Mutating a nanobody against a DUF4936 family protein

An arginine stands out on one helix of the target, a DUF4936 family protein from Pseudomonadota (possibly just one domain of it), because it sits among acidic neighbours. The site ran from that helix across a loop to a strand, and a script tried mutations in a nanobody facing it, always building on the current lead. All structures and outcomes here came from a structural model, so they are plausible predictions that no experiment has checked.

Target sequence: MVSYYIYYRVRPDLAPSAARATLGALQAALARRTGVRGRLLHRADDAATFMEIYDDVSDADRFEDALRDEVDAHRADELLVPGTSRHMERFVPCA

Starting nanobody: QVQLVESGGGLVQAGGSLRLSCTASGRTSSIYAMAWFRQAPGKERDRVSAIRLKSGRTWYHDSVKGRFTISRDNAKNTVYLQMNSLKPEDTAVYYCAAGNWNWNLEESDVDYWGQGTQVTVSS

Backbone model:
């Protein structure tokens, strides 16, 4: 099983509610396709820095394909501070 | 693992054309975007063009807009860079690049690089 932690900074000129609406729609589409329910958080001291969390994913390849599709379909890359990226880290249970 | 192999480089006179190809092999379903970078002698490596493989969205550096066209053939796992109206300033090593997660493909976002192919534009 793989857990995903995805963080990035959203453009400060974008309303936070608009960013949350797009990211919420992305996560809803992922849940419909994959059954994986994500969480969306922002940094306590910076409301423009977001974290998407997807815990205990059993079919990592299928989930990752769906995530790429939904990032593209929702144009989630266009929310970001220009020249920055969605940073992904994958974690597995300790042996 | 993904391997990228470029071809199509060479010597061409100013005003001429070249078509570069980059074929991906290995776990190609993980590739989100592909790009061309170039590095001229004594300069930093710069992004030339990029393409999101599934949607076909493209990006071009302003210096090549209208002269270069990036395209894809997903059945062959290949992207192309058609370079028209070449100038001596286009002389560089051209690198194919691929990224698993980001289509804007800054150099730090590149997961896989090709070996590079030389393009030389003579005046």
């Amino acid at each position: 099983m793989v857990s995903y932690y995805i963080y990035y900074r959203v453009r400060p000129d974008l309303a936070p509610s608009a960013a949350r609406a797009t990211l919420g729609a992305l996560q809803a589409a992922l849940a419909r396709r994959t059954g994986v329910r994500g969480r969306l958080l922002h940094r306590a001291d910076d409301a423009a820095t977001f974290m998407e969390i997807y815990d205990d994913v059993s079919d990592a390849d299928r989930f990752e394909d769906a995530l790429r599709d939904e990032v593209d379909a929702h144009r989630a890359d266009e929310l970001l501070v220009p020249g920055t990226s969605r940073h992904m880290e994958r974690f597995v249970p300790c042996a | 693992q993904v391997q990228l192999v470029e071809s199509g480089g060479g010597l061409v006179q100013a005003g001429g054309s070249l078509r570069l190809s980059c074929t991906a092999s290995g776990r190609t379903s993980s590739i989100y975007a592909m790009a061309w970078f170039r590095q001229a002698p004594g300069k930093e490596r710069d992004r030339v063009s990029a393409i999101r493989l599934k949607s076909g969205r493209t990006w071009y550096h302003d210096s090549v807009k209208g002269r270069f066209t990036i395209s894809r053939d997903n059945a062959k796992n290949t992207v192309y860079l058609q370079m028209n109206s070449l100038k001596p300033e286009d002389t560089a090593v051209y690198y194919c690049a691929a990224g698993n997660w980001n289509w804007n493909l800054e150099e730090s976002d590149v997961d896989y690089w090709g070996q590079g192919t030389q393009v030389t534009v003579s005046s």

Numbering is sequential along each chain, with no antibody scheme. That arginine was the target's Arg68, and the nanobody's Trp101, in CDR3, lay against it and against the target's Glu64, Leu67 and Met88.

The first design was S30A in CDR1, where Ser30 hydrogen bonded through its backbone to the target's Arg68. The mutation was predicted to be neutral. Alanine made the same bond, so the hydroxyl was probably dispensable. The starting nanobody remained the current lead.

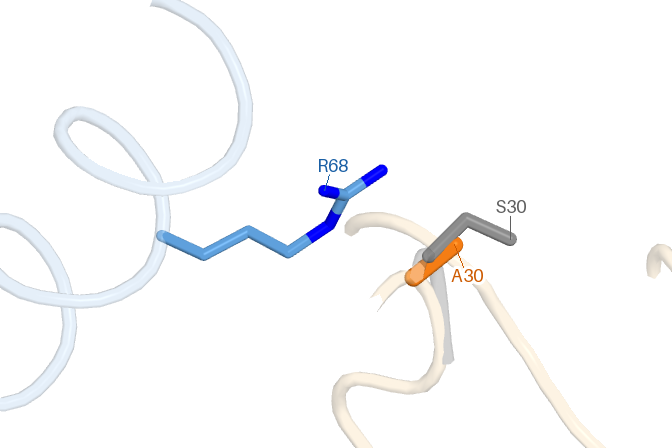
S30A beside the target's Arg68, with the old side chain in gray, the new one in orange and target residues in blue. These views use one predicted model apiece and draw its polar contacts as dashes; the text goes by what most predictions agree on, which may be fewer bonds.

S30A/E106I/D109W combined that mutation with two in CDR3, where Glu106 grazed the target's Gly83 and Asp109 hydrogen bonded to its Ser85. Predicted binding was greatly reduced, and the model found no reliable pose. A bulky tryptophan replacing a small hydrogen bond partner was one suspect, but the CDR3 mutations were not tested separately.

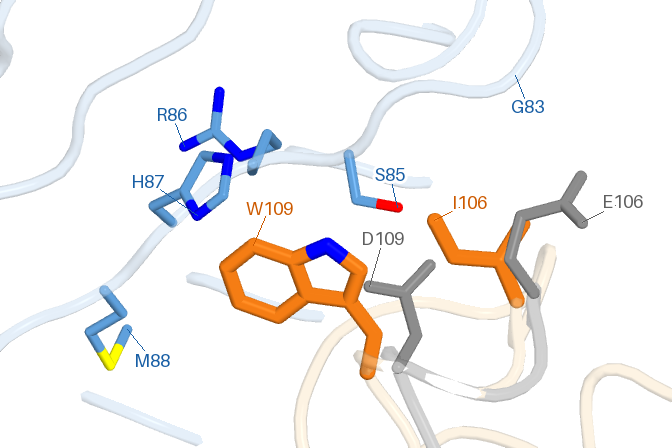
D109W and E106I with the target's Gly83, Ser85, Arg86, His87 and Met88.

Y32N changed a CDR1 tyrosine that rested on the target's Arg68 and Asp72. This was predicted to be strongly deleterious, leaving the placement of the nanobody uncertain. Asparagine probably could not replace the broad face that a ring presents to those helix side chains.

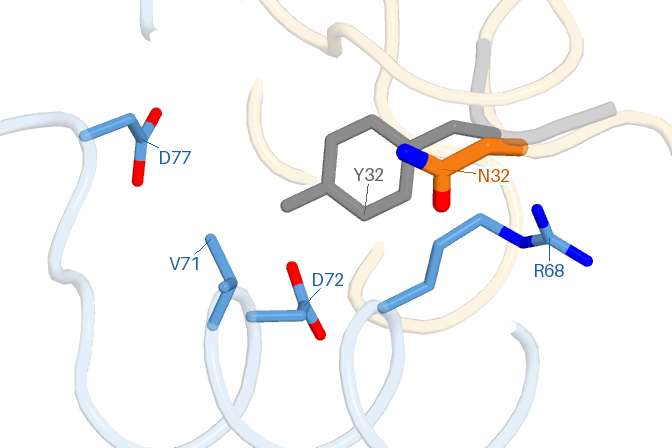
Y32N with the target's Arg68, Val71, Asp72 and Asp77.

In CDR3, N102Y replaced an asparagine that touched the target's Ser85 and hydrogen bonded to the backbone of its Arg86. Predicted binding was reduced. Without a dependable pose, there were no contacts to explain why, and the starting sequence stayed in place.

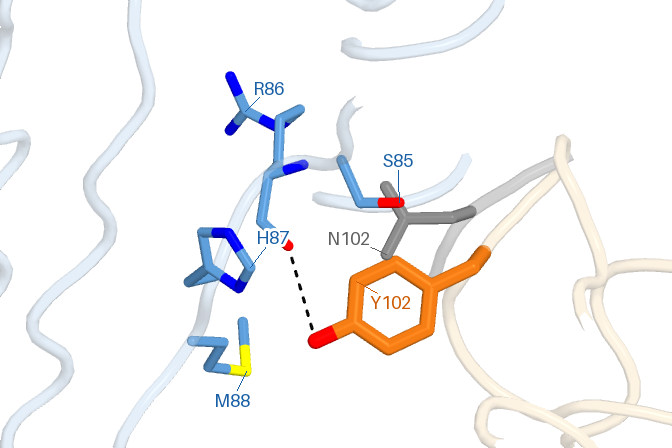
N102Y with the target's Ser85, Arg86, His87 and Met88.

R52V/N102W/E106I changed Asn102 and Glu106 along with Arg52 in CDR2, which lay against the target's Asp72, formed a salt bridge with it and hydrogen bonded to the backbone of its Arg68. The combination was predicted to be beneficial and became the current lead. Val52 still packed on Asp72, Trp102 only brushed the target's Asp77, and Ile106 settled along the target's loop from Gly83 to Ser85. The nanobody's Tyr32 picked up a hydrogen bond to the Arg68 backbone, while its Arg27 lost a salt bridge to the target's Asp61, and its Ser30 and Lys54 also gave up contacts. Better coverage of the loop may have outweighed these losses, though no single mutation could be credited.

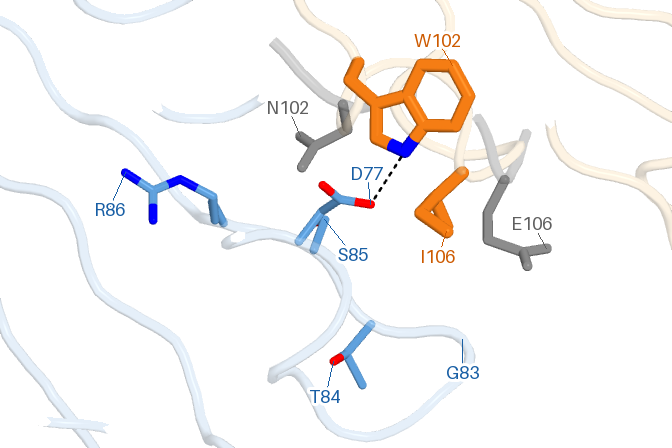
N102W and E106I with the target's Asp77, Gly83, Thr84, Ser85 and Arg86.

R57D reversed the charge of a CDR2 arginine that formed salt bridges with the target's Asp72, Asp77 and Glu78, while also lying against the like-charged Arg75. Predicted binding fell sharply, and no convincing pose emerged. An aspartate would probably be repelled by the acidic cluster that arginine had complemented, with Arg75 offering too little compensation.

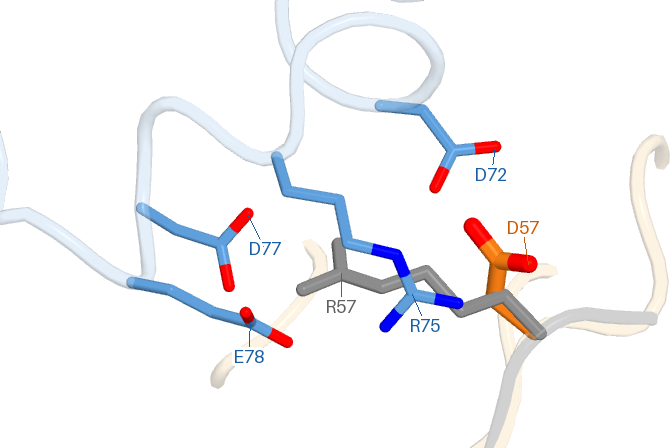
R57D, laid onto the earlier design's pose, with the target's Asp72, Arg75, Asp77 and Glu78.

Next came W103F in CDR3. Trp103 had originally packed on and hydrogen bonded to the target's Asp77, but had no consistent contact in the current lead. Predicted binding was improved, and the mutation was carried forward. Phe103 itself hardly reached Asp77, but the nanobody's Trp102 now packed on the target's Met88, and its Asn104 hydrogen bonded to the backbone of the target's Thr84. The smaller ring may have let its neighbours sit better.

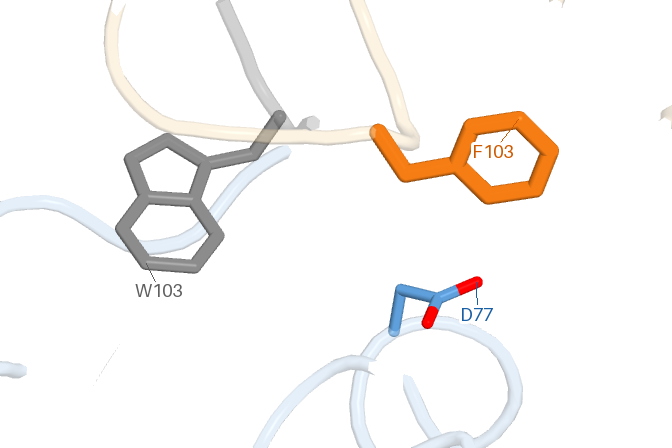
W103F, with the old binder laid onto the new pose, beside the target's Asp77.

Y32F removed the hydroxyl from Tyr32, which by then packed on the target's Arg68 and hydrogen bonded to its backbone. The model predicted a benefit, making this the current lead. Phe32 lost the bond but lay across both Arg68 and Asp72. In CDR3, Trp102 extended onto the target's Leu67 and Val71, and Asn104 onto its Asp77. The ring seemed to be what mattered, and it may have seated more freely without a hydroxyl to satisfy.

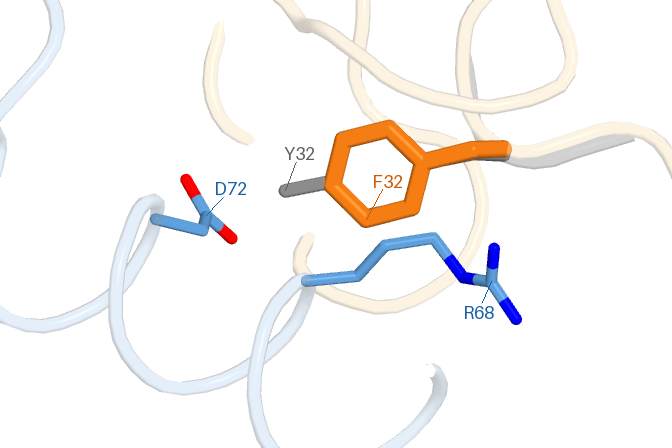
Y32F with the target's Arg68 and Asp72.

F32V put a short, branched side chain in place of that ring on Arg68 and Asp72. Predicted binding was much reduced. Val32 only skimmed Arg68, and although the nanobody's Phe103 moved onto the helix, its Val52 left Asp72, its Trp102 left Leu67 and its Asn100 lost a backbone hydrogen bond to Arg68. Taken with Y32N, this suggested that a small residue could not span the gap, whether polar or hydrophobic.

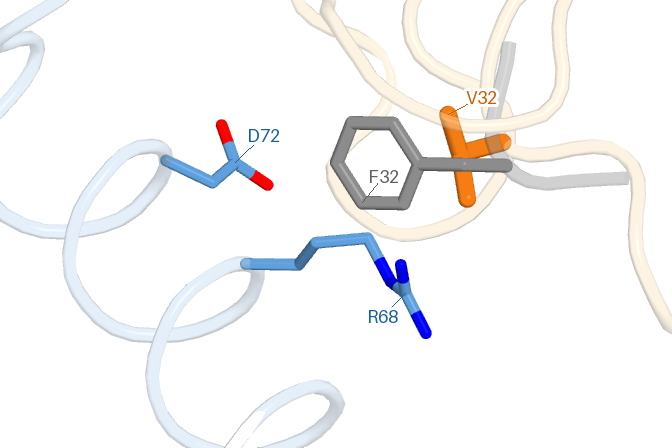
F32V with the target's Arg68 and Asp72.

V52L/W102D/I106T altered residues spread across the site. Val52 packed on the target's Asp72, and Ile106 on its Gly83, Thr84 and Ser85. Trp102 covered the target's Leu67, Val71, Arg86 and Met88 and hydrogen bonded to the Arg86 backbone. The set was predicted to be strongly deleterious. Leu52 and Thr106 made only glancing contact, while Asp102 kept the backbone bond but traded the hydrophobic patch for Ser85. Lost nonpolar packing was a likely cause, though its share at each position was unknown.

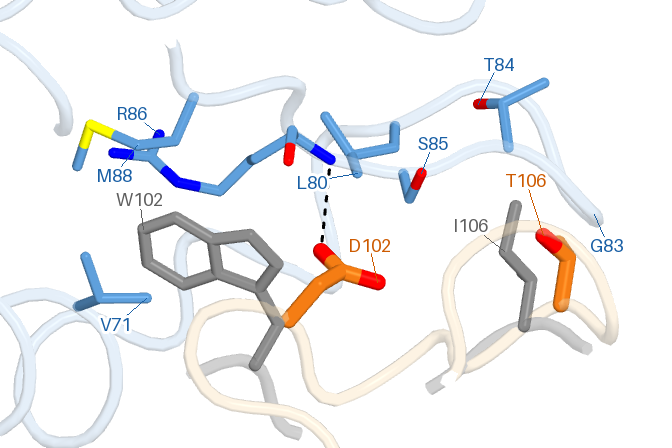
W102D and I106T with the target's Val71, Leu80, Gly83, Thr84, Ser85, Arg86 and Met88.

With F32W, the ring resting on the target's Arg68 and Asp72 grew larger. Predicted binding was essentially unchanged, so Phe32 stayed. Trp32 contacted the same residues, while the nanobody's Trp102 slipped off the target's Leu67. Phenylalanine apparently already provided enough aromatic surface.

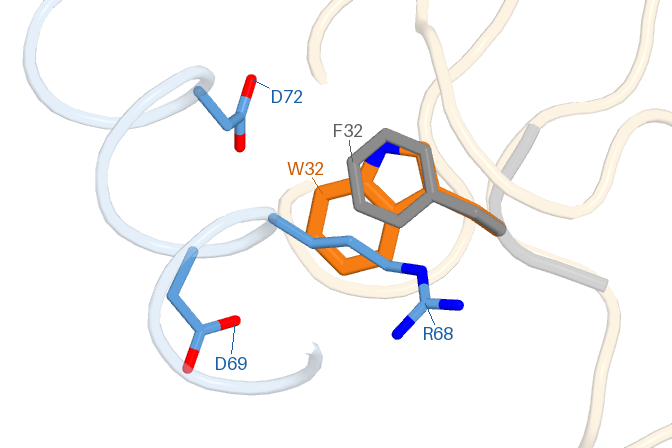
F32W with the target's Arg68, Asp69 and Asp72.

W102Q changed only the tryptophan lying over the target's Leu67, Val71, Arg86 and Met88. A large reduction in binding was predicted. Like aspartate, glutamine kept the hydrogen bond to the Arg86 backbone and touched Ser85, but left the hydrophobic patch. The nanobody's Asn104 and Ile106 lost packing too. The backbone bond alone was evidently a poor substitute for the indole.

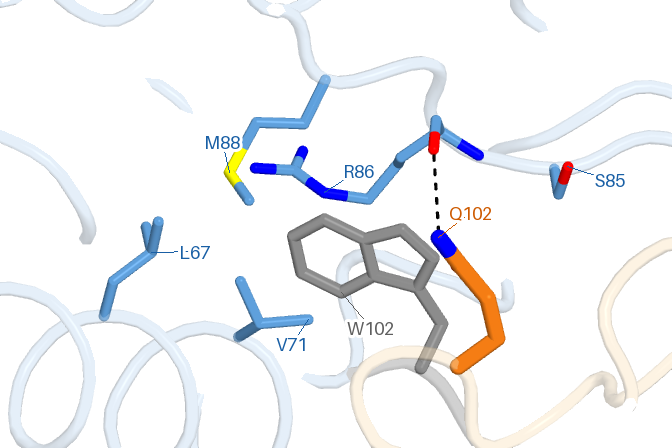
W102Q with the target's Leu67, Val71, Ser85, Arg86 and Met88.

W102G removed the side chain from that same patch altogether. This too was predicted to be strongly deleterious. Gly102 held no lasting contact, and the nanobody's Asn104 came away from the target's Asp77. Since tyrosine had also fared poorly, albeit in the starting background, the position may have needed tryptophan's particular size and shape rather than just any ring.

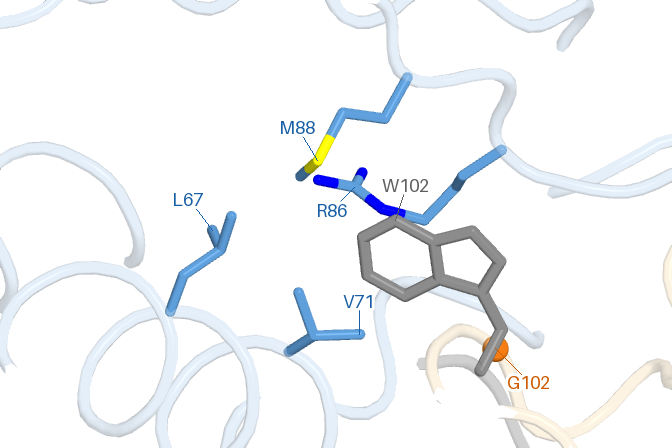
W102G with the target's Leu67, Val71, Arg86 and Met88.

N104P/D109N made a pair of changes in CDR3. Asn104 packed on the target's Asp77 and Ser85 and hydrogen bonded to the backbone of its Thr84, while Asp109 hydrogen bonded to Ser85. Predicted binding improved, and the pair joined the current lead. Pro104 retained only the Asp77 contact, Asn109 kept its bond and added packing on Ser85, and the nanobody's Trp102 drew back from the target's Leu67 and Val71. These contacts did not explain the gain well. Proline may have stiffened CDR3, or removing a negative charge may have suited the acidic site, but neither mutation was tried alone.

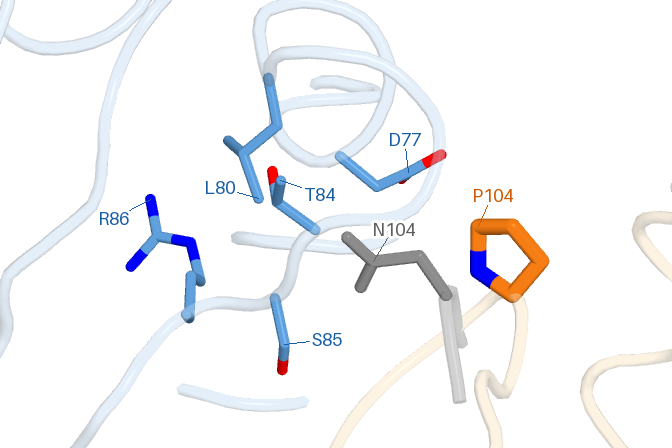
N104P with the target's Asp77, Leu80, Thr84, Ser85 and Arg86.

F103G deleted a ring that made only marginal contact with the target's Asp77. Predicted binding was reduced by a wide margin. Gly103 lightly touched Asp77, Ser85 and Arg86, and the nanobody's Trp102 and Pro104 found new contacts. However, its Trp101 lost the target's Glu64 and Leu67, and its Asn100 lost the backbone bond to Arg68. Phe103 probably helped shape CDR3, a job a flexible glycine could not do.

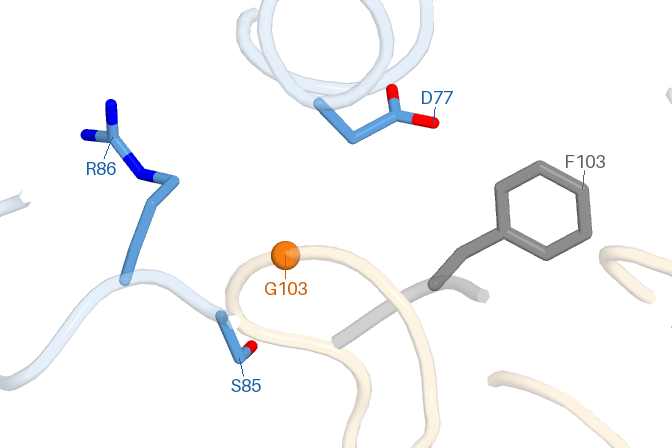
F103G, with the old binder laid onto the new pose, beside the target's Asp77, Ser85 and Arg86.

V52F/W101D replaced the valine on the target's Asp72 and the tryptophan covering its Glu64, Leu67, Arg68 and Met88. The pair was predicted to be highly deleterious. Phe52 still packed on Asp72, while Asp101 formed a salt bridge with Arg68 but sat near the like-charged Glu64 and lost the tryptophan's packing. The nanobody's Phe32 also left Asp72, and its Trp102 lost the bond to the Arg86 backbone. Losing Trp101 was the likelier cause, although crowding by Phe52 could not be excluded.

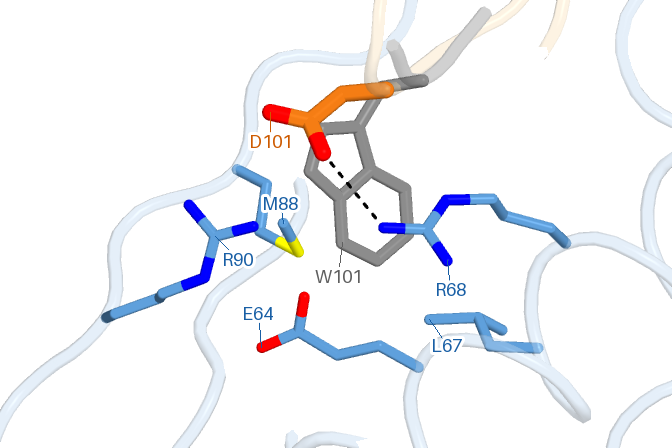
W101D with the target's Glu64, Leu67, Arg68, Met88 and Arg90.

The best design overall carried Y32F/R52V/N102W/W103F/N104P/E106I/D109N. Its predicted binding was greatly improved over the start, and its interface was modelled with confidence.

Final nanobody: QVQLVESGGGLVQAGGSLRLSCTASGRTSSIFAMAWFRQAPGKERDRVSAIVLKSGRTWYHDSVKGRFTISRDNAKNTVYLQMNSLKPEDTAVYYCAAGNWWFPLIESNVDYWGQGTQVTVSS

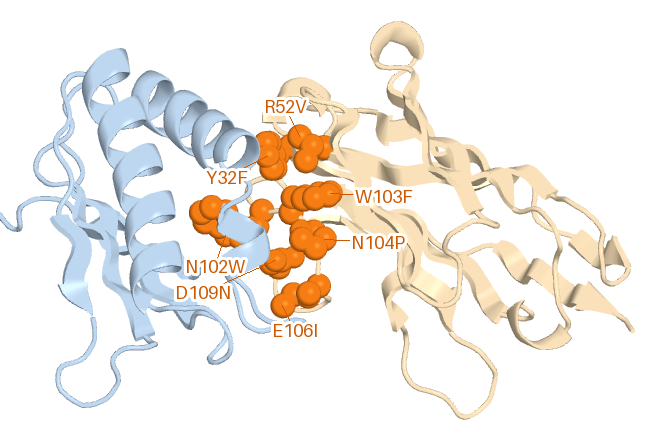
The final complex, with the target in pale blue, the nanobody in pale orange and the side chains that differ from the start as orange spheres.

On the target's helix, the predictions favored an aromatic residue at nanobody position 32 over Arg68 and Asp72, with phenylalanine and tryptophan about equal, and Trp101 reaching from Glu64 to Met88. They favored tryptophan at 102 against the target's Arg86 and Met88, supported by phenylalanine at 103. The target's acidic cluster of Asp72, Asp77 and Glu78 called for a positive side chain, supplied by Arg57, while the nanobody's Lys54 paired with Asp69 and its Ser55 bonded to Asp72. Val52, Pro104, Ile106 and Asn109 were favored only as parts of combinations, the last two lining the target's loop around Ser85.

The predictions argued against small residues at nanobody position 32, polar residues or glycine at 102, glycine at 103 and a negative charge at 57. More tentatively, they also disfavored giving up Trp101 for a salt bridge to the target's Arg68, which seemed best met with aromatic rings.